Researcher: The target is a DUF2218 domain-containing protein from Pseudomonadota, possibly a single domain of it: MLTSSARFETQNGSKYMQQLFRHFAHKIEVEVDAHHGRATLGPGPLKMEADASGLSVKVSAEDVRGIIEARYIVDKHLVVFAFRDGFSGFAWSLDETALA

The starting binder is a 125-residue nanobody: QVQLVESGGGSVQAGGSLRLSCAASGQDFFIIKVGWFRQAPGKEREGVAALDVLEDSIYYADSVKGRFTVSLDNAKNTVYLQMNSLKPEDTALYYCAAKIVTYDDDGNLTEYYYWGQGTQVTVSA

The two are predicted to dock like this:
Amino acid sequence: MLTSSARFETQNGSKYMQQLFRHFAHKIEVEVDAHHGRATLGPGPLKMEADASGLSVKVSAEDVRGIIEARYIVDKHLVVFAFRDGFSGFAWSLDETALA
Amino acid sequence: QVQLVESGGGSVQAGGSLRLSCAASGQDFFIIKVGWFRQAPGKEREGVAALDVLEDSIYYADSVKGRFTVSLDNAKNTVYLQMNSLKPEDTALYYCAAKIVTYDDDGNLTEYYYWGQGTQVTVSA
Repeated sequence: MLTSSARFETQNGSKYMQQLFRHFAHKIEVEVDAHHGRATLGPGPLKMEADASGLSVKVSAEDVRGIIEARYIVDKHLVVFAFRDGFSGFAWSLDETALA
Repeated sequence: QVQLVESGGGSVQAGGSLRLSCAASGQDFFIIKVGWFRQAPGKEREGVAALDVLEDSIYYADSVKGRFTVSLDNAKNTVYLQMNSLKPEDTALYYCAAKIVTYDDDGNLTEYYYWGQGTQVTVSA
């Protein structure tokens, strides 16, 4: 599995994360609280963590196309939910852990 | 507050085209779903076309597939319905409707549903 990670600095990370997962819960099983969120998107697992300074995210998928799709799903929702903070997408990195 | 205002309705002969517009005005909102509905006299309102921005899906009623095209210009907050090859049975009052998101006073995201007042489309044989 390939993995991609990012972080966005905001004082509203927990609010945005909870709103995002509440939206996903209409269609898929989610686990979410004030600091952590988990769900399985179509391409693969999604994990988020929120703290006082921001919001961190990790997506996983079988291949690069799945990673791109997972990033798009997360980014397109947060562009809407975090528009007051000017969210314009995460600065994603592709993690090496899937190569082991 | 958000307001939806339709325009572009009118009378045309069968085979003609019309382009409906629905302009959304207000502050601090984002359109996440938008659609067109129509109601002919004595009939129930029916969905014609819809665009779900979050799910990247487009819906068309079977009766308009291939003839109508829905689109959204996010920069202008305006949704369009291009209607080609119009038929007398397309005669109806056409409404736009939108699901939008905005922030409440506590900074929480809230969803609202808005309807336009309607624009008349009349297609003569």

Where does it sit?

Modeller: On a helical surface that combines hydrophobic target residues, including Val80, Phe81 and Phe83, with basic ones, including Lys15, Lys27, Lys76 and Arg84. All three CDR loops reach it. Numbering is sequential along each chain, rather than by an antibody scheme. Every structure and binding effect here is a model prediction, not an experimental finding.

Researcher: The first candidate is F29L/F30Y/N108F. In CDR1, Phe29 grazes target Phe83 and Phe30 rests on Val79 and Val80. In CDR3, Asn108 brushes Lys15. What happens?

Modeller: Predicted binding is about the same, so the starting design stays. Tyr30 lies against target Val80 and Phe83, and Phe108 against Lys15. Binder Glu111 gains a hydrogen bond to Gln19 while Tyr103 loses one to the Phe83 backbone, so gains and losses may cancel.

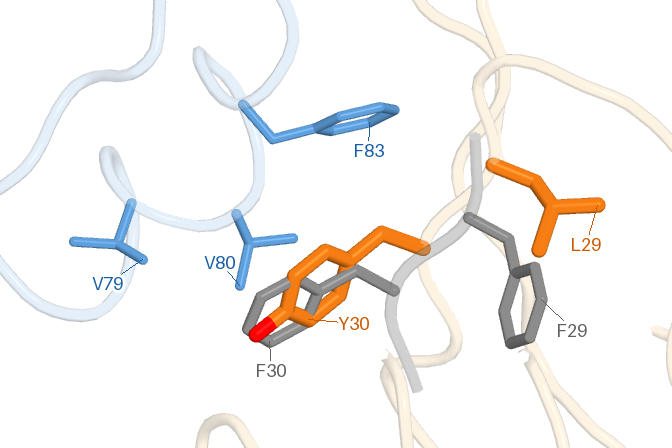
F30Y and F29L near target Val79, Val80 and Phe83, with old side chains gray, new ones orange and target residues blue. Dashes in these pictures mark polar contacts in a single prediction; some don't hold up in repeat predictions, and the text doesn't count them.

Researcher: What about D104H? This CDR3 aspartate only skims target Arg84.

Modeller: It is predicted to diminish binding, and the model cannot place the nanobody reliably. So faint a contact explains little, though losing a negative charge near a basic surface could matter.

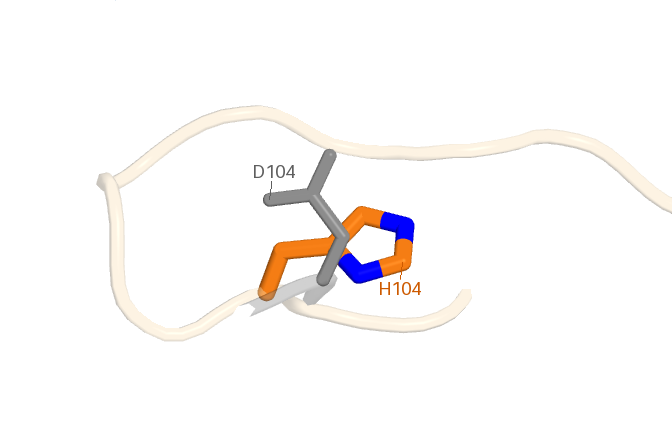
D104H, with no target residue close enough to draw.

Researcher: And L54A/G107Y? Leu54 in CDR2 packs against target His77 and Val80, and its backbone hydrogen-bonds to Lys76. Gly107 in CDR3 lightly touches Lys15 and Arg84.

Modeller: The pair is predicted to diminish binding and leaves the pose uncertain. Alanine may give up useful packing, or tyrosine may strain the loop; their effects cannot be separated.

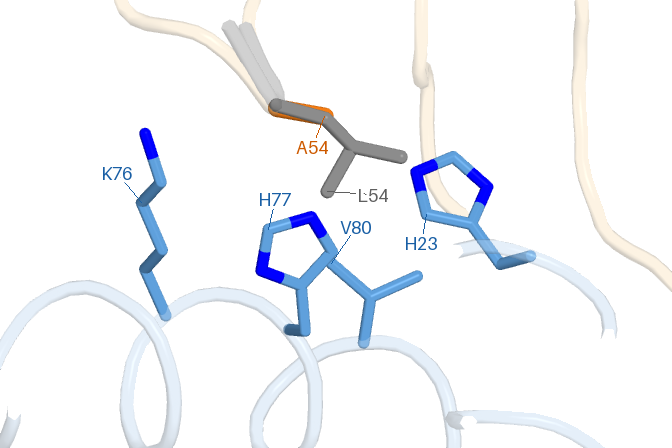
L54A laid onto the earlier design's pose, with target His23, Lys76, His77 and Val80.

Researcher: Suppose that leucine against His77 and Val80 changes alone, as L54V?

Modeller: This too is predicted to diminish binding, with no dependable pose. Valine is hydrophobic but shorter and branched closer to the backbone, so it probably cannot fill the same space.

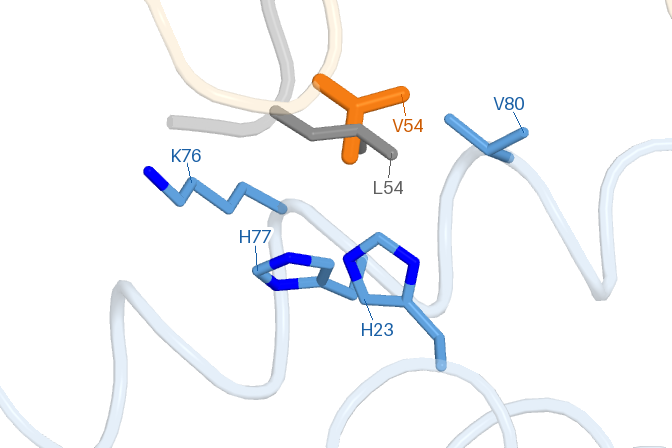
L54V with target His23, Lys76, His77 and Val80.

Researcher: L54W/G107I enlarges that leucine and the glycine beside target Lys15 and Arg84. How does it fare?

Modeller: The mutations are predicted to diminish binding, and the placement is again unsure. Either could be responsible. With smaller and larger replacements both faring poorly, position 54 may need leucine's particular shape.

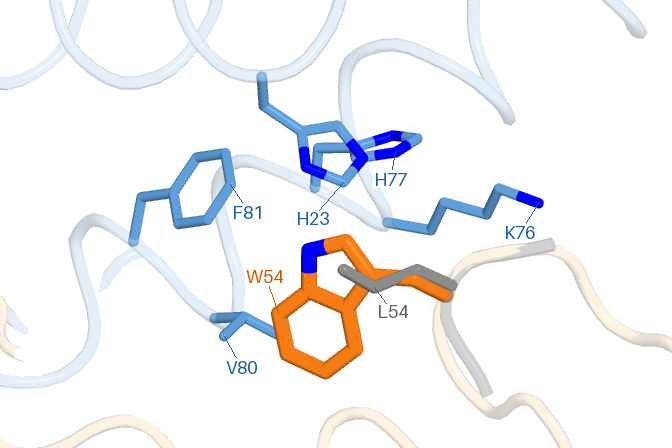
L54W laid onto the earlier design's pose, with target His23, Lys76, His77, Val80 and Phe81.

Researcher: Next is Y103E. Tyr103 in CDR3 lies against target Phe83 and Arg84 and hydrogen-bonds to the backbone of Phe81, Phe83 and Arg84.

Modeller: Glutamate is predicted to diminish binding, and no trustworthy pose emerges. Its charge might seem to suit Arg84, but it probably cannot replace a ring that packs while holding a hydroxyl against the target's backbone.

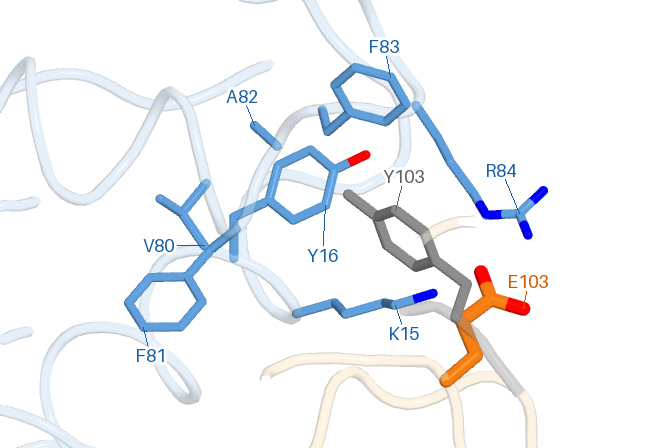
Y103E with target Lys15, Tyr16 and Val80 through Arg84.

Researcher: What does F30R do, replacing the CDR1 ring on target Val79 and Val80?

Modeller: It is predicted to boost binding and becomes the best design so far. Arg30 leans on target Phe83, and binder Leu54 gains contact with Phe81. Arginine's long, flexible side chain can lie along an aromatic ring while keeping its charge near solvent, which may let the loops settle better.

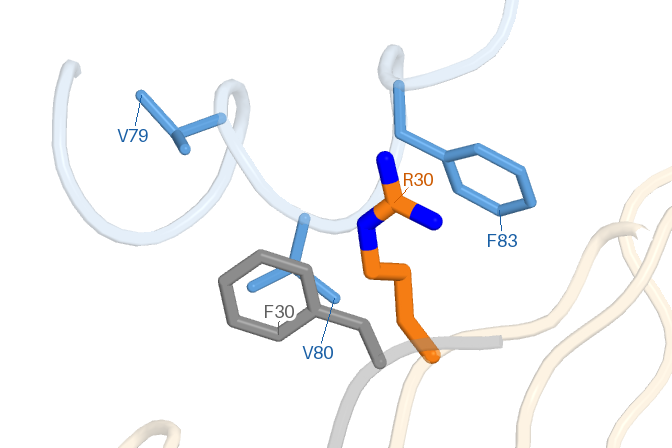
F30R with target Val79, Val80 and Phe83.

Researcher: With Arg30 in place, consider F29L/Y103K. Phe29 grazes target Phe83, while Tyr103 keeps its bonds to the target's backbone and packs against Tyr16, Phe83 and Arg84.

Modeller: These are predicted to diminish binding sharply, leaving no reliable pose. Lysine is the likelier cause, since it removes the ring and puts positive charge beside target Arg84, but neither mutation is isolated.

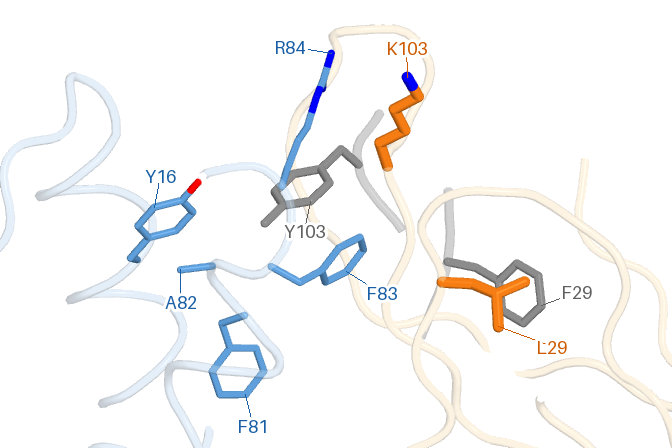
Y103K and F29L with target Tyr16 and Phe81 through Arg84.

Researcher: How about G107R alone, at the glycine skirting target Lys15 and Arg84?

Modeller: The change is predicted to diminish binding. Arg107 only brushes those residues and Asn12. Binder Asn108 and Glu111 gain hydrogen bonds to Lys15 and Gln19, but Tyr103 loses its bond to the Phe83 backbone. A side chain here may disturb the loop, and a positive one may also be repelled.

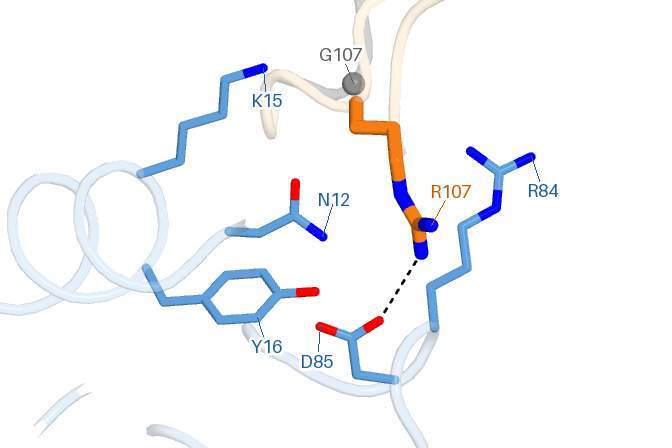
G107R with target Asn12, Lys15, Tyr16, Arg84 and Asp85.

Researcher: Then D56N/Y103K/N108K. Asp56 in CDR2 hydrogen-bonds to target Tyr72 and forms a salt bridge with Lys76. Tyr103 holds the stretch from Phe81 to Arg84, and Asn108 brushes Lys15.

Modeller: Together they are predicted to diminish binding greatly, and the model finds no convincing placement. Each makes the binder more positive opposite a basic target residue, and the tyrosine is gone too, so several causes are plausible.

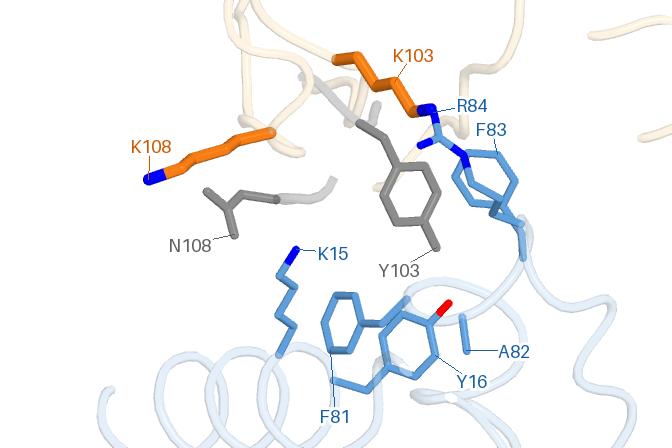
Y103K and N108K laid onto the earlier design's pose, with target Lys15, Tyr16 and Phe81 through Arg84.

Researcher: And D56Y/V101G/D106R? Asp56 pairs with target Tyr72 and Lys76. In CDR3, Val101 now just touches Val80 and Phe83, and the backbone of Asp106 hydrogen-bonds to Lys15.

Modeller: This candidate is also predicted to diminish binding steeply, with an unresolved pose. It removes two acids near target lysines and adds a glycine that could loosen CDR3. No single mutation can be blamed.

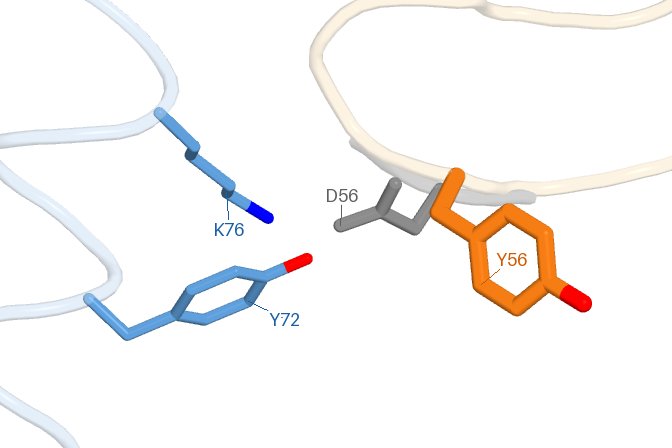
D56Y laid onto the earlier design's pose, with target Tyr72 and Lys76.

Researcher: What of R30F/N108D/L109T? Arg30 rests on target Phe83, Asn108 is near Lys15, and Leu109 in CDR3 packs against Gln19 and Phe81.

Modeller: The combination is predicted to diminish binding. Asp108 does form a salt bridge with target Lys15, Thr109 hydrogen-bonds to Gln19, and Phe30 meets Val80 and Phe83. But binder Leu54 loses Val80 and Phe81, and Glu55 loses a hydrogen bond to His23. Giving up Arg30 and that CDR2 packing may outweigh the new bonds.

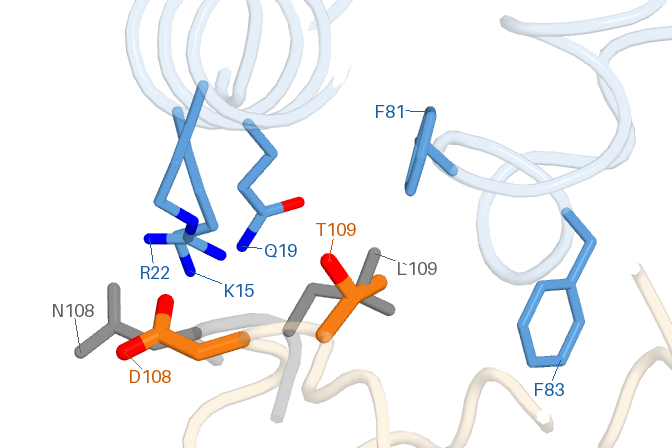
L109T and N108D with target Lys15, Gln19, Arg22, Phe81 and Phe83.

Researcher: Y103N puts a small polar residue where tyrosine meets target Tyr16, Phe81, Phe83 and Arg84. What follows?

Modeller: Asparagine is predicted to diminish binding. It still hydrogen-bonds to the target's Phe81 backbone and holds Arg84, and binder Asn108 gains a bond to Lys15. The contacts with Tyr16 and Phe83 disappear, however, suggesting that polarity without tyrosine's reach and ring is insufficient.

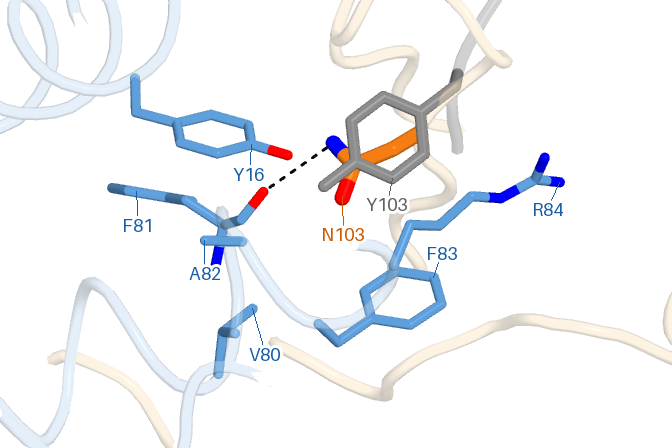
Y103N with target Tyr16 and Val80 through Arg84.

Researcher: Now R30Y/G107T, replacing the arginine on target Phe83 and the glycine near Lys15 and Arg84.

Modeller: They are predicted to diminish binding by a wide margin, and the pose becomes doubtful. Tyr30 is tolerated in the first candidate, and every candidate replacing Gly107 has lost ground. That casts suspicion on threonine, although losing Arg30 probably contributes.

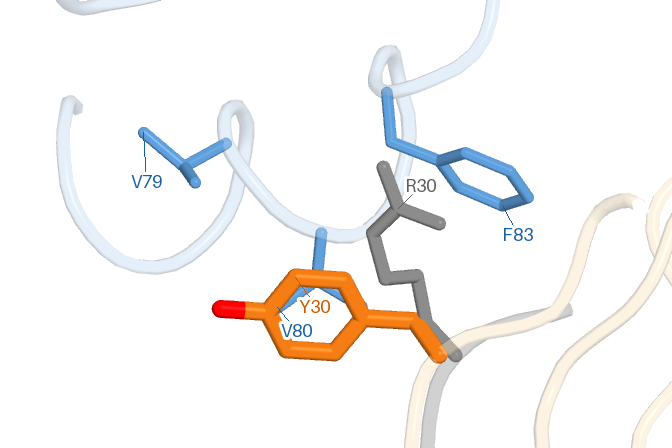
R30Y with target Val79, Val80 and Phe83.

Researcher: What about I100V/L109P, both in CDR3? Ile100 has no lasting target contact, and Leu109 sits on target Gln19 and Phe81.

Modeller: This pair is predicted to boost binding strongly, giving a new best design so far. Pro109 keeps both contacts and adds target Lys15 and Tyr16. Binder Ile32 gains packing against Val80, and Val101 against Val80 and Phe81, though Leu54 loses Phe81 and Glu55 its bond to His23. Proline may stiffen the loop in a shape that fits. Val100 stays off the target but could help indirectly, so the credit belongs to the pair.

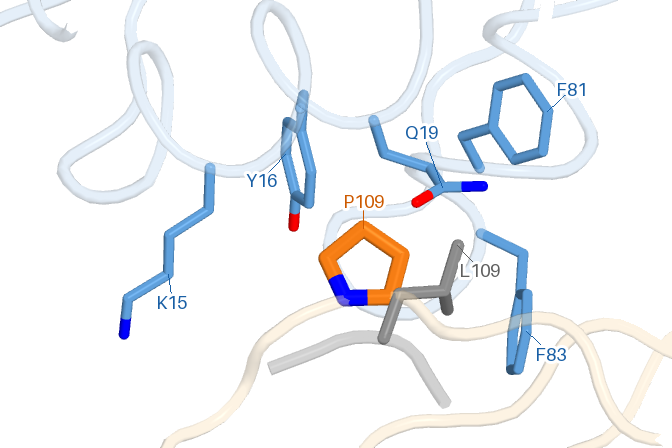
L109P with target Lys15, Tyr16, Gln19, Phe81 and Phe83.

Researcher: Building on that, what does T110V do? This CDR3 threonine makes no steady target contact.

Modeller: It leaves predicted binding essentially unchanged and is not kept. Val110 only grazes target Gln19, probably too lightly to matter.

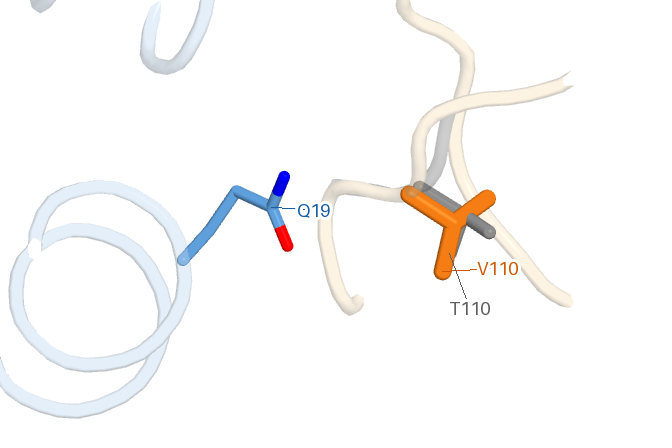
T110V with target Gln19.

Researcher: And N108Q, where the asparagine now packs against target Lys15?

Modeller: Predicted binding holds level, so Asn108 stays. Glutamine keeps the packing and adds a hydrogen bond to the Lys15 backbone. That bond may be worth little more than the bonds to water it replaces.

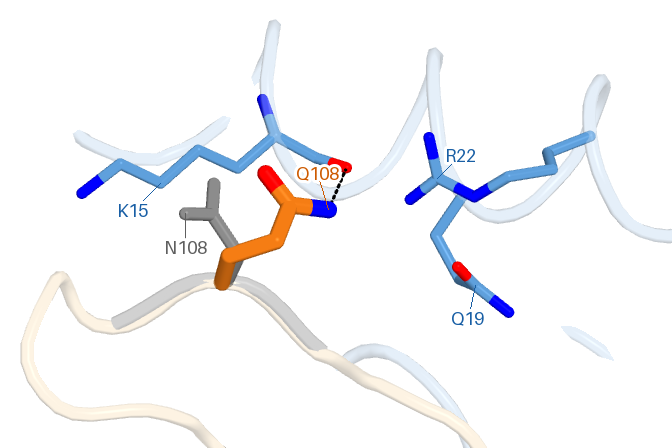
N108Q with target Lys15, Gln19 and Arg22.

Researcher: Consider D56E/T110V/Y112S. Asp56 bonds to target Tyr72 and Lys76, while Thr110 and Tyr112 in CDR3 have no steady contacts.

Modeller: The trio is predicted to boost binding, and all three carry into the best design so far. Glu56 keeps the hydrogen bond and salt bridge and also packs against target Tyr72, although binder Leu54 loses contact with His23. Val110 and Ser112 stay clear of the target. The longer acid is a plausible explanation, especially as T110V alone does little, but an indirect effect of Ser112 remains possible.

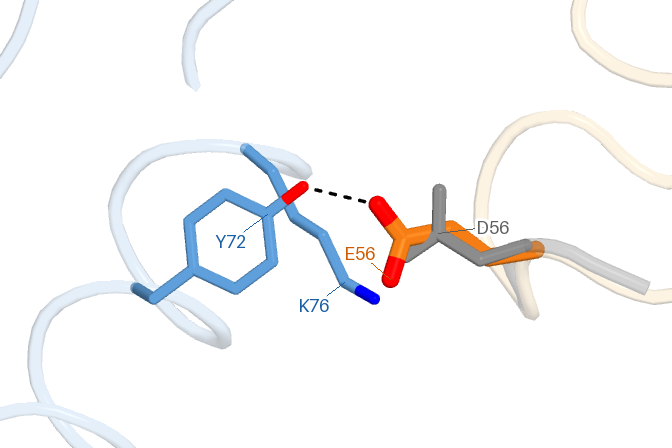
D56E with target Tyr72 and Lys76.

Researcher: How does E56Y/Y103F fare? Glu56 engages target Tyr72 and Lys76. Tyr103 packs against Tyr16, Phe83 and Arg84 and bonds to the target's backbone.

Modeller: It is predicted to diminish binding and is set aside. Tyr56 keeps a hydrogen bond to target Tyr72, but the Lys76 salt bridge passes to binder Glu55. Phe103 still lies on Phe83 and Arg84, yet loses Tyr16 and the bonds to the backbone. That fits a role for the hydroxyl, though the loss at 56 may count too.

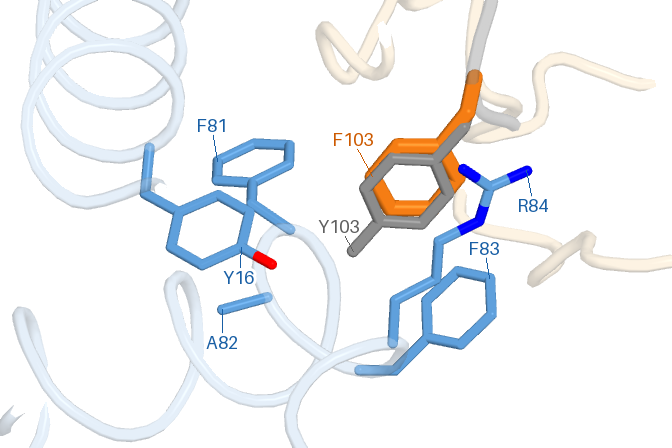
Y103F with target Tyr16 and Phe81 through Arg84.

Researcher: Which design is best overall?

Modeller: The one carrying F30R/D56E/I100V/L109P/T110V/Y112S. It is predicted to bind far better than the start, with a confidently modelled interface: QVQLVESGGGSVQAGGSLRLSCAASGQDFRIIKVGWFRQAPGKEREGVAALDVLEESIYYADSVKGRFTVSLDNAKNTVYLQMNSLKPEDTALYYCAAKVVTYDDDGNPVESYYWGQGTQVTVSA

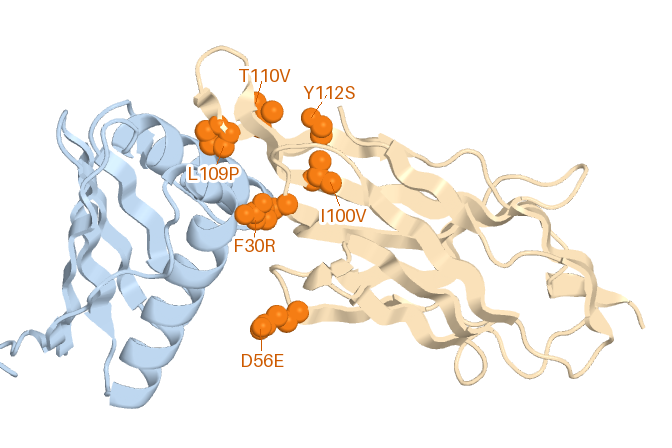
The final complex, with the target pale blue, the binder pale orange and side chains that differ from the start as orange spheres.

Researcher: So what does this target want from a binder?

Modeller: The predictions favor close packing on its hydrophobic patch, with acids meeting the surrounding basic residues. Binder position 103 wants tyrosine, apparently for both its ring and its bonds to the backbone of target Phe81, Phe83 and Arg84. Position 54 favors leucine against His77 and Val80, and position 30 favors arginine over phenylalanine beside Phe83. Ile32 and Val101 add packing on Val80 and Phe81. Proline at 109, introduced with Val100, fits against Lys15, Tyr16 and Gln19.

Around these, binder Asp28 pairs with target Arg84, Glu55 with Lys27, and Glu56 with Lys76 and Tyr72, while Glu111 hydrogen-bonds to Gln19 and His23. Positions 108 and 110 tolerate conservative changes. The predictions argue against replacing Tyr103, resizing Leu54, putting a side chain on Gly107, removing the acids at 56 or 104, or adding positive charge to CDR3 near target Lys15 and Arg84.